Mutations in a minibinder against an eL8/eL30/eS12/Gadd45 domain protein

The target was a ribosomal protein eL8/eL30/eS12/Gadd45 domain-containing protein from ray-finned fish (Actinopteri).

Target sequence: MQSPGKSLKEALLCAQSEDRLTVGVYESAKIMTDDPDSVSFCVLAMDEEFECDIALQIHFTLIQSFCFDNDISIVRVSDMQRLVEIVGDKAEQLEDAHCVLITNPAEGSWEDPALEKLHLFCEESRRLNDWVPEISLPER

Starting binder sequence: PPNESAEERRERRKKIMRLVLAAMYDGAMELDEALEEIRKLTDDEELIYNIGRGYDEHMEKKLRRIKERLSQ

A model of the two together, with the target as the first chain:
Amino acid sequence: MQSPGKSLKEALLCAQSEDRLTVGVYESAKIMTDDPDSVSFCVLAMDEEFECDIALQIHFTLIQSFCFDNDISIVRVSDMQRLVEIVGDKAEQLEDAHCVLITNPAEGSWEDPALEKLHLFCEESRRLNDWVPEISLPER
Amino acid sequence: PPNESAEERRERRKKIMRLVLAAMYDGAMELDEALEEIRKLTDDEELIYNIGRGYDEHMEKKLRRIKERLSQ
Repeated sequence: MQSPGKSLKEALLCAQSEDRLTVGVYESAKIMTDDPDSVSFCVLAMDEEFECDIALQIHFTLIQSFCFDNDISIVRVSDMQRLVEIVGDKAEQLEDAHCVLITNPAEGSWEDPALEKLHLFCEESRRLNDWVPEISLPER
Repeated sequence: PPNESAEERRERRKKIMRLVLAAMYDGAMELDEALEEIRKLTDDEELIYNIGRGYDEHMEKKLRRIKERLSQ
């Protein structure tokens, strides 16, 4: 089985190339509330800043509950720098890069195999009672 | 709440998130106003308390970043 970290990196790069990434806690929460059916996958950066920031903790609690209610696959990463390196075209939004969403492709478009593997990984993780599994992103 | 459907829970949580966004990011609502509305949607006093704490820390962090930019 390909590692979940490689699959996550590939899914993020694919979504980025198709302009299907949303980066930022505010931007992500806005799309989730306005159009939840358009959201395919969610990544939360639970790094050292998150551990000391009550506002981030509250937003993550609300985002996690929302994902569970809407069957949106969700994972956590602990290395913000590696995440930023993958999605980094939005440098001004780096301070808000604690949540990244992958949105659905256009109807009838090819479906990303890496994203499909991530959905299966998340389904298996939930079966093992790990609801927001941690993924380690590979080095560049 | 008891007897709440899954759809009702989703709508309630969506409203709570929108209120938090309105107060913290959009500037469309005062914190006290947003908390009053959130209390109509949930009895979770720990959540309500932490939203208020999170707001204060968010604003302090934003102010700190502004001061750093002005001192460059």

Every structure and effect described here was computed rather than measured.

The first variant carried D26Q in the binder's first helix and was predicted to be very harmful. The aspartate had rested against the target's Y26 and hydrogen-bonded to it, whereas the variant could not be placed on the target with confidence. Glutamine can also form hydrogen bonds, so the lost charge or the added length may have been responsible. The starting design remained the parent.

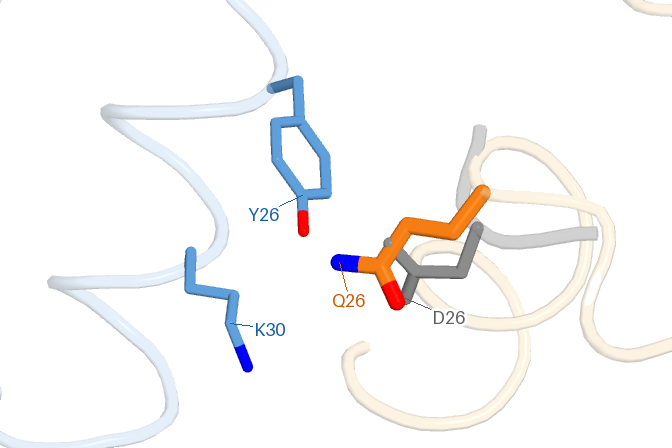
D26Q laid onto the parent's pose, with the old side chain in gray, the new one in orange and target residues Y26 and K30 in blue. In every panel, a dashed line is a polar contact in that particular model; the text follows the consensus of the predictions, so the two can differ.

I16F, in the same helix, was strongly disfavored by the calculation. The isoleucine had only grazed the target's L62, and with phenylalanine no reliable complex emerged. A rigid ring may have been too bulky here, although there was no pose to confirm this.

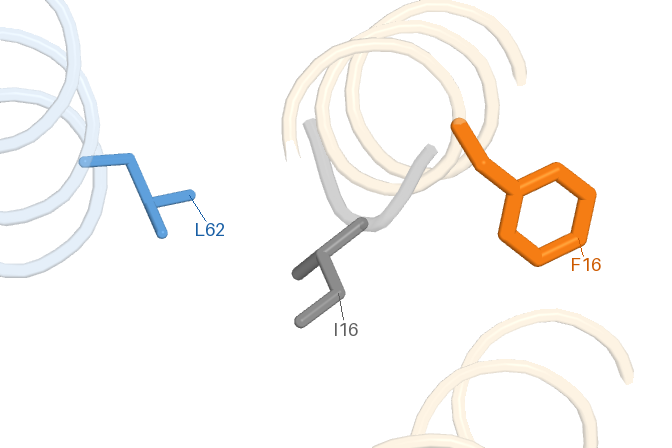
I16F laid onto the parent's pose, beside target L62.

The calculation favored D26E. Like aspartate, glutamate lay against the target's Y26 and hydrogen-bonded to it, so the contacts alone did not explain the gain. The extra methylene perhaps let the carboxylate meet the tyrosine at a better angle. This variant became the parent.

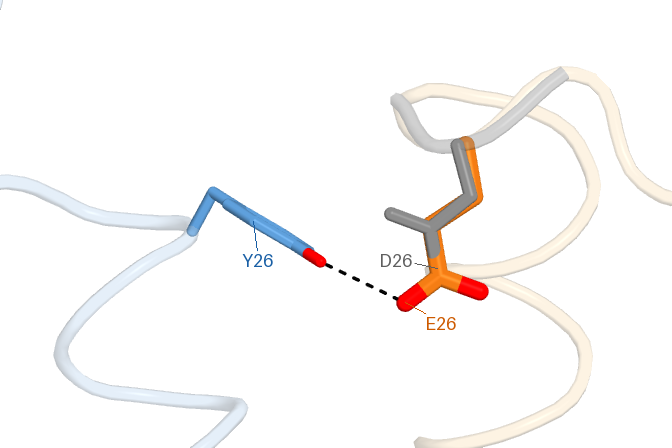
D26E with target Y26.

E26S was predicted to do great harm. The glutamate's hydrogen bond and packing with the target's Y26 gave way to an uncertain pose. Serine is short and neutral, and its hydroxyl was apparently no substitute for a carboxylate.

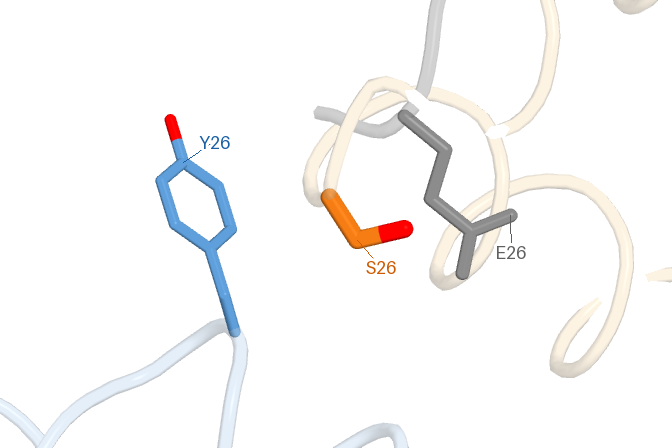
E26S with target Y26.

In the binder's third helix, E46A was predicted to be harmless but of no benefit. Neither side chain made lasting contact with the target, which probably explained the indifference. The parent was retained.

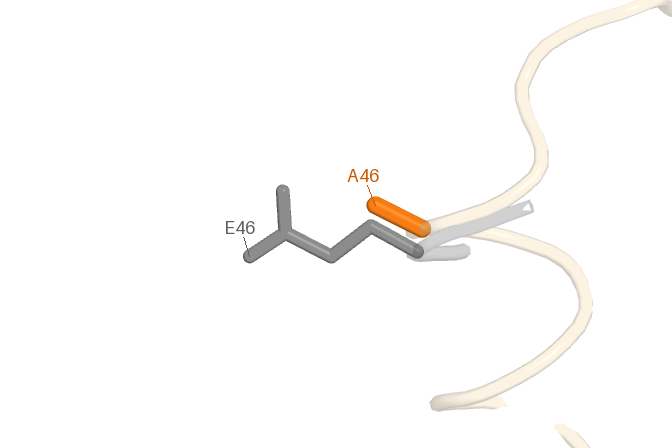
E46A, with no target residue close enough to be drawn.

R18N, in the first helix, was disfavored. Arginine had lain against the target's T33 and hydrogen-bonded to its backbone, and asparagine still touched and hydrogen-bonded to that residue. These similar contacts left the loss largely unexplained, though arginine's reach and positive charge may have suited a site next to the target's D34.

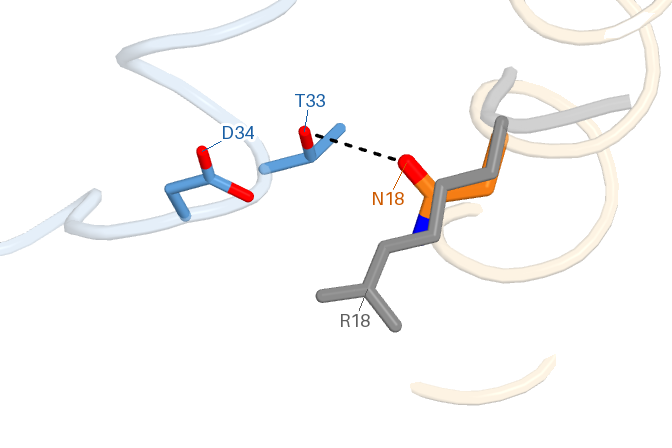
R18N with target T33 and D34.

E57Q, in the third helix, was predicted to be helpful. The glutamate had touched the target's I54 and hydrogen-bonded to its backbone, but sat close to the like charge of target D53. Glutamine kept that bond, added another to the backbone of C52 and packed against D53. Relief of charge repulsion was a likely cause of the gain. Elsewhere, binder M17 gained contact with target F66, and binder R18 lost its bond to the T33 backbone. The mutation was carried forward.

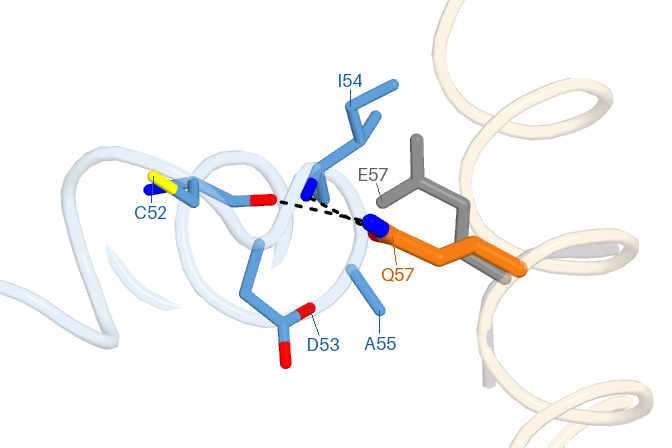
E57Q with target C52, D53, I54 and A55.

At the next position along the helix, H58F was favored by the calculation. Histidine had scarcely reached the target's A55, while phenylalanine settled against it. A nonpolar ring was plausibly a better cover for the alanine methyl group than a polar imidazole. This variant became the new parent.

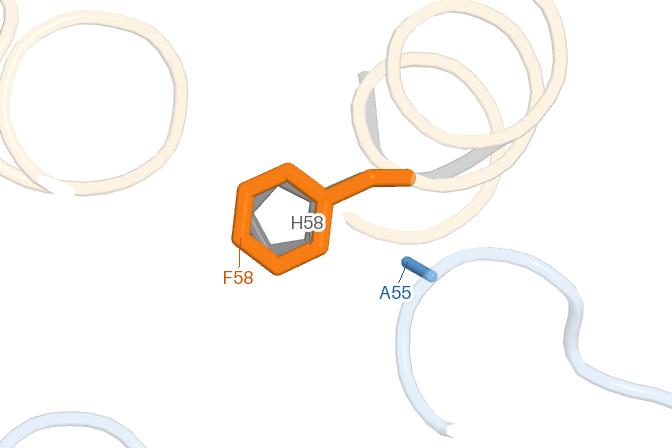
H58F with target A55.

Q57S made little difference to the prediction. Serine gave up the hydrogen bonds to the target's C52 and I54 backbone and only brushed D53, while binder V20 lost contact with target H59. That so much could go suggested that the earlier gain at position 57 came mainly from removing the negative charge. Glutamine stayed in the parent.

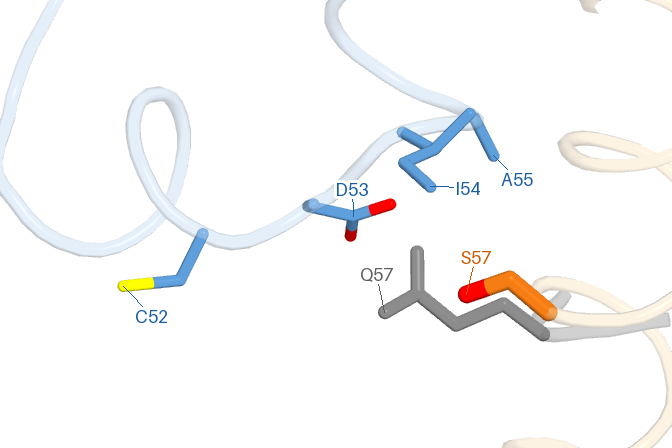
Q57S with target C52, D53, I54 and A55.

The first-helix mutation V20M was predicted to be harmful. Valine had packed against the target's H59 and L62, and methionine reached I58 as well. Binder R10 gained a hydrogen bond to the backbone of target D69, and binder I16 met L62, but binder M17 and F58 lost their contacts with target F66 and A55, respectively. The longer side chain may have disturbed the fit of its neighbors.

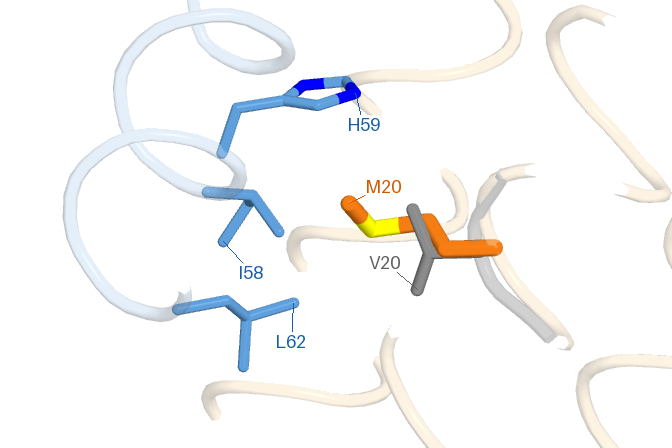
V20M with target I58, H59 and L62.

R13H, earlier in that helix, was favored. Arginine had rested on the target's S65 and formed a salt bridge with D69, whereas histidine made a hydrogen bond to D69. Why this exchange helped was not evident from the contacts, although a shorter side chain has less freedom to lose when held in place. H13 joined the parent.

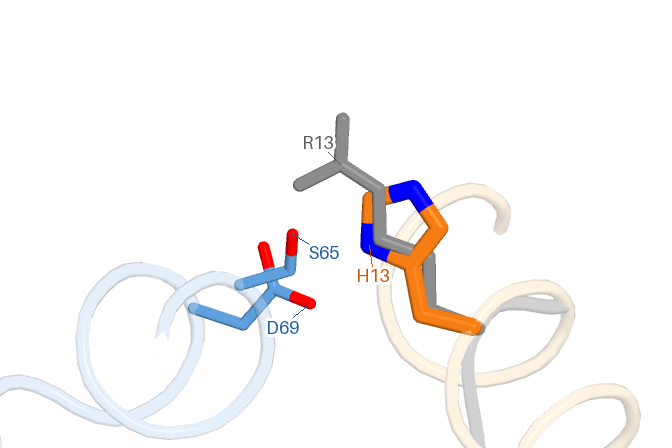
R13H with target S65 and D69.

The calculation neither favored nor disfavored R53I, in the third helix. Both side chains packed against the target's I54, suggesting that the arginine had served there through its hydrocarbon stem. Binder Q57 lost its bond to the backbone of target C52 without apparent cost. The mutation was not kept.

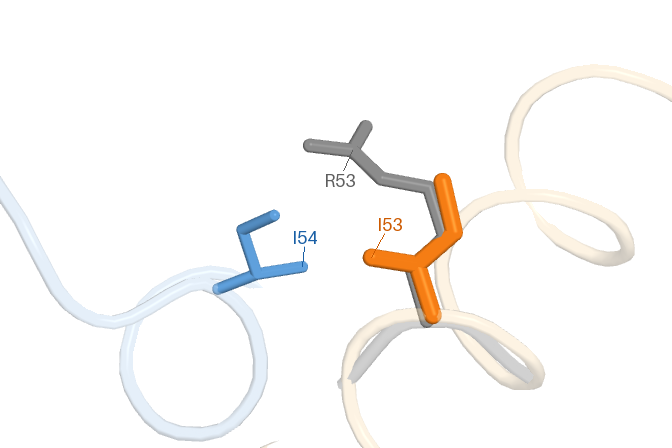
R53I with target I54.

V20Y was disfavored by the calculation. Tyrosine preserved valine's contacts with the target's H59 and L62, extended to I58 and hydrogen-bonded to H59, while binder L47 came against L62. As with methionine, a larger residue touched more of the target yet fared worse, which implied that this site suited a compact side chain.

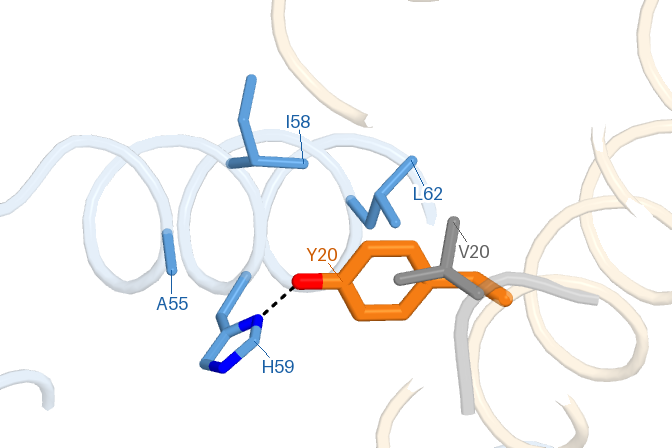
V20Y with target A55, I58, H59 and L62.

Near the binder's C-terminus, R69Q was predicted to be harmless. The arginine's salt bridge with the target's E95 disappeared, and glutamine found no stable partner, although binder H13 gained packing against target D69. Exposed ion pairs compete with water, and this one probably contributed little. The parent was unchanged.

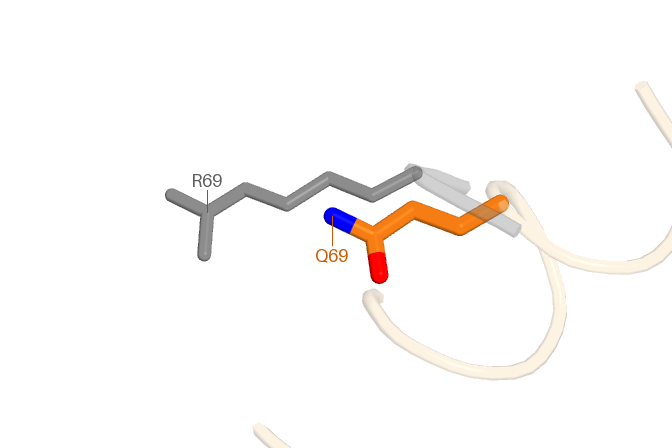
R69Q, with the old binder laid onto the new pose and no target residue close enough to be drawn.

Y25F, in the first helix, left the prediction about level and was not adopted. Phenylalanine maintained the tyrosine's packing against the target's Y26 and H59 and also touched V25. The ring thus seemed to do the work, with the hydroxyl dispensable.

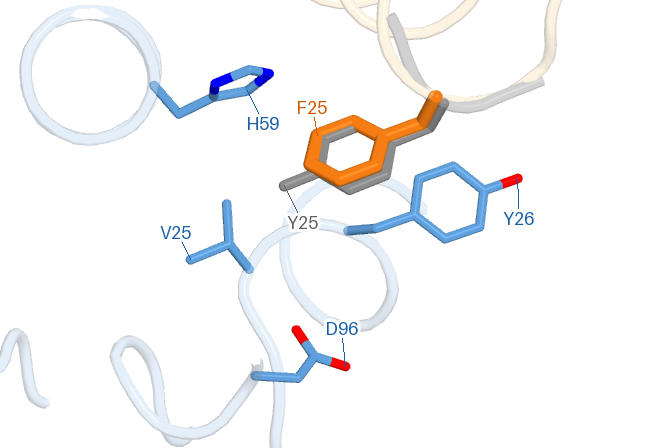
Y25F with target V25, Y26, H59 and D96.

R65N, in the third helix, was predicted to be neither helpful nor harmful. Arginine had lain against the target's E95 and formed a salt bridge with it. Asparagine made no persistent contact, and the bridge from binder R69 to E95 vanished too. Since both bridges could be spared, E95 appeared to be peripheral. The parent kept its arginine.

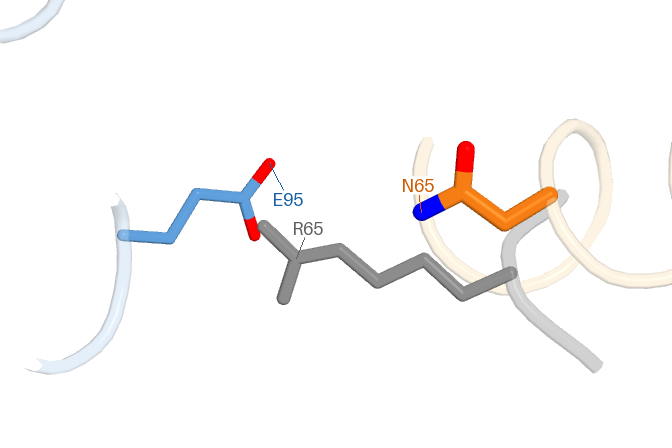
R65N with target E95.

The calculation strongly disfavored E26L. Leucine could not supply the glutamate's hydrogen bond to the target's Y26, and the variant had no dependable pose. Glutamine, serine and leucine had all failed where aspartate and glutamate served, pointing to a need for the carboxylate itself.

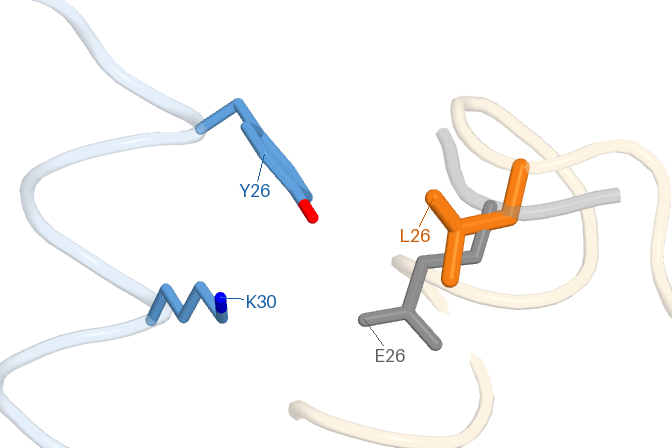
E26L with target Y26 and K30.

M24F, in the first helix, was predicted to be helpful and was kept. In the parent, methionine had made only glancing contact with the target's A55 and H59, whereas phenylalanine packed against H59. Its flat, rigid ring probably offered the histidine a better surface than a flexible chain did.

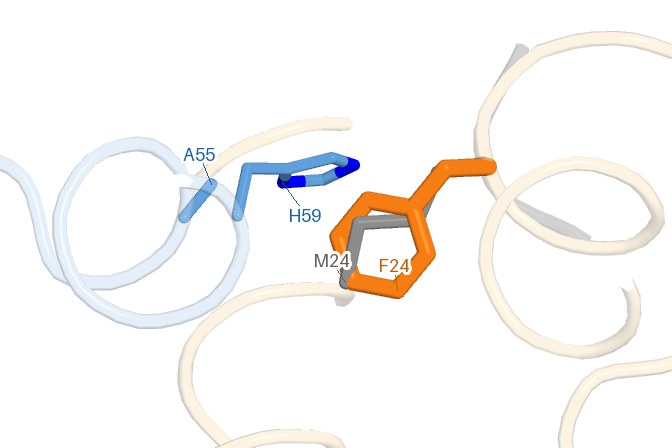
M24F with target A55 and H59.

This last variant was the best overall, combining R13H, M24F, D26E, E57Q and H58F. The calculation favored it over the starting design by a wide margin and gave it a confident interface.

Final binder sequence: PPNESAEERRERHKKIMRLVLAAFYEGAMELDEALEEIRKLTDDEELIYNIGRGYDQFMEKKLRRIKERLSQ

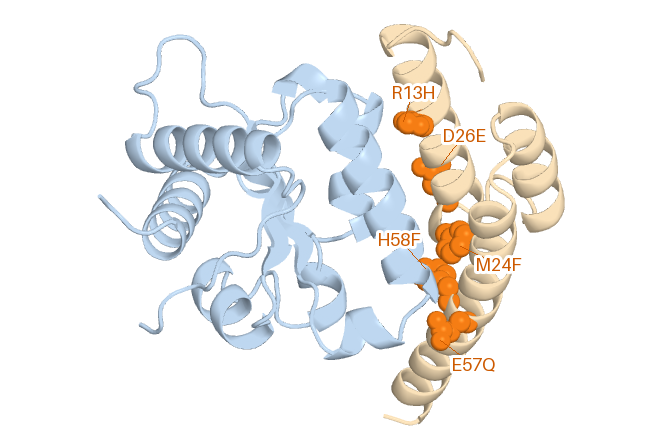
The final complex, with the target in pale blue, the binder in pale orange and the side chains that differ from the start as orange spheres.

For this target, the predictions favored a largely nonpolar face on the binder's first helix, flanked by a few polar contacts. Binder M17 lay against target A29, T33, L62 and I63, and binder L21 against Y26 and A29, although neither was mutated. Phenylalanine was preferred at binder positions 24 and 58, against target H59 and A55 respectively, and either tyrosine or phenylalanine served at 25. Among the polar positions, the predictions called for an acid at 26 to meet target Y26, with glutamate ahead of aspartate. They also favored histidine over arginine at 13, facing target D69, arginine over asparagine at 18, facing target T33, and a neutral residue at 57, beside target D53.

The changes to avoid, by the same calculations, were loss of the carboxylate at binder position 26, phenylalanine at 16, enlargement of the valine at 20 and a negative charge at 57. Binder positions 46, 53, 65 and 69 each tolerated the substitution tried, and the salt bridges to target E95 were predicted to be expendable.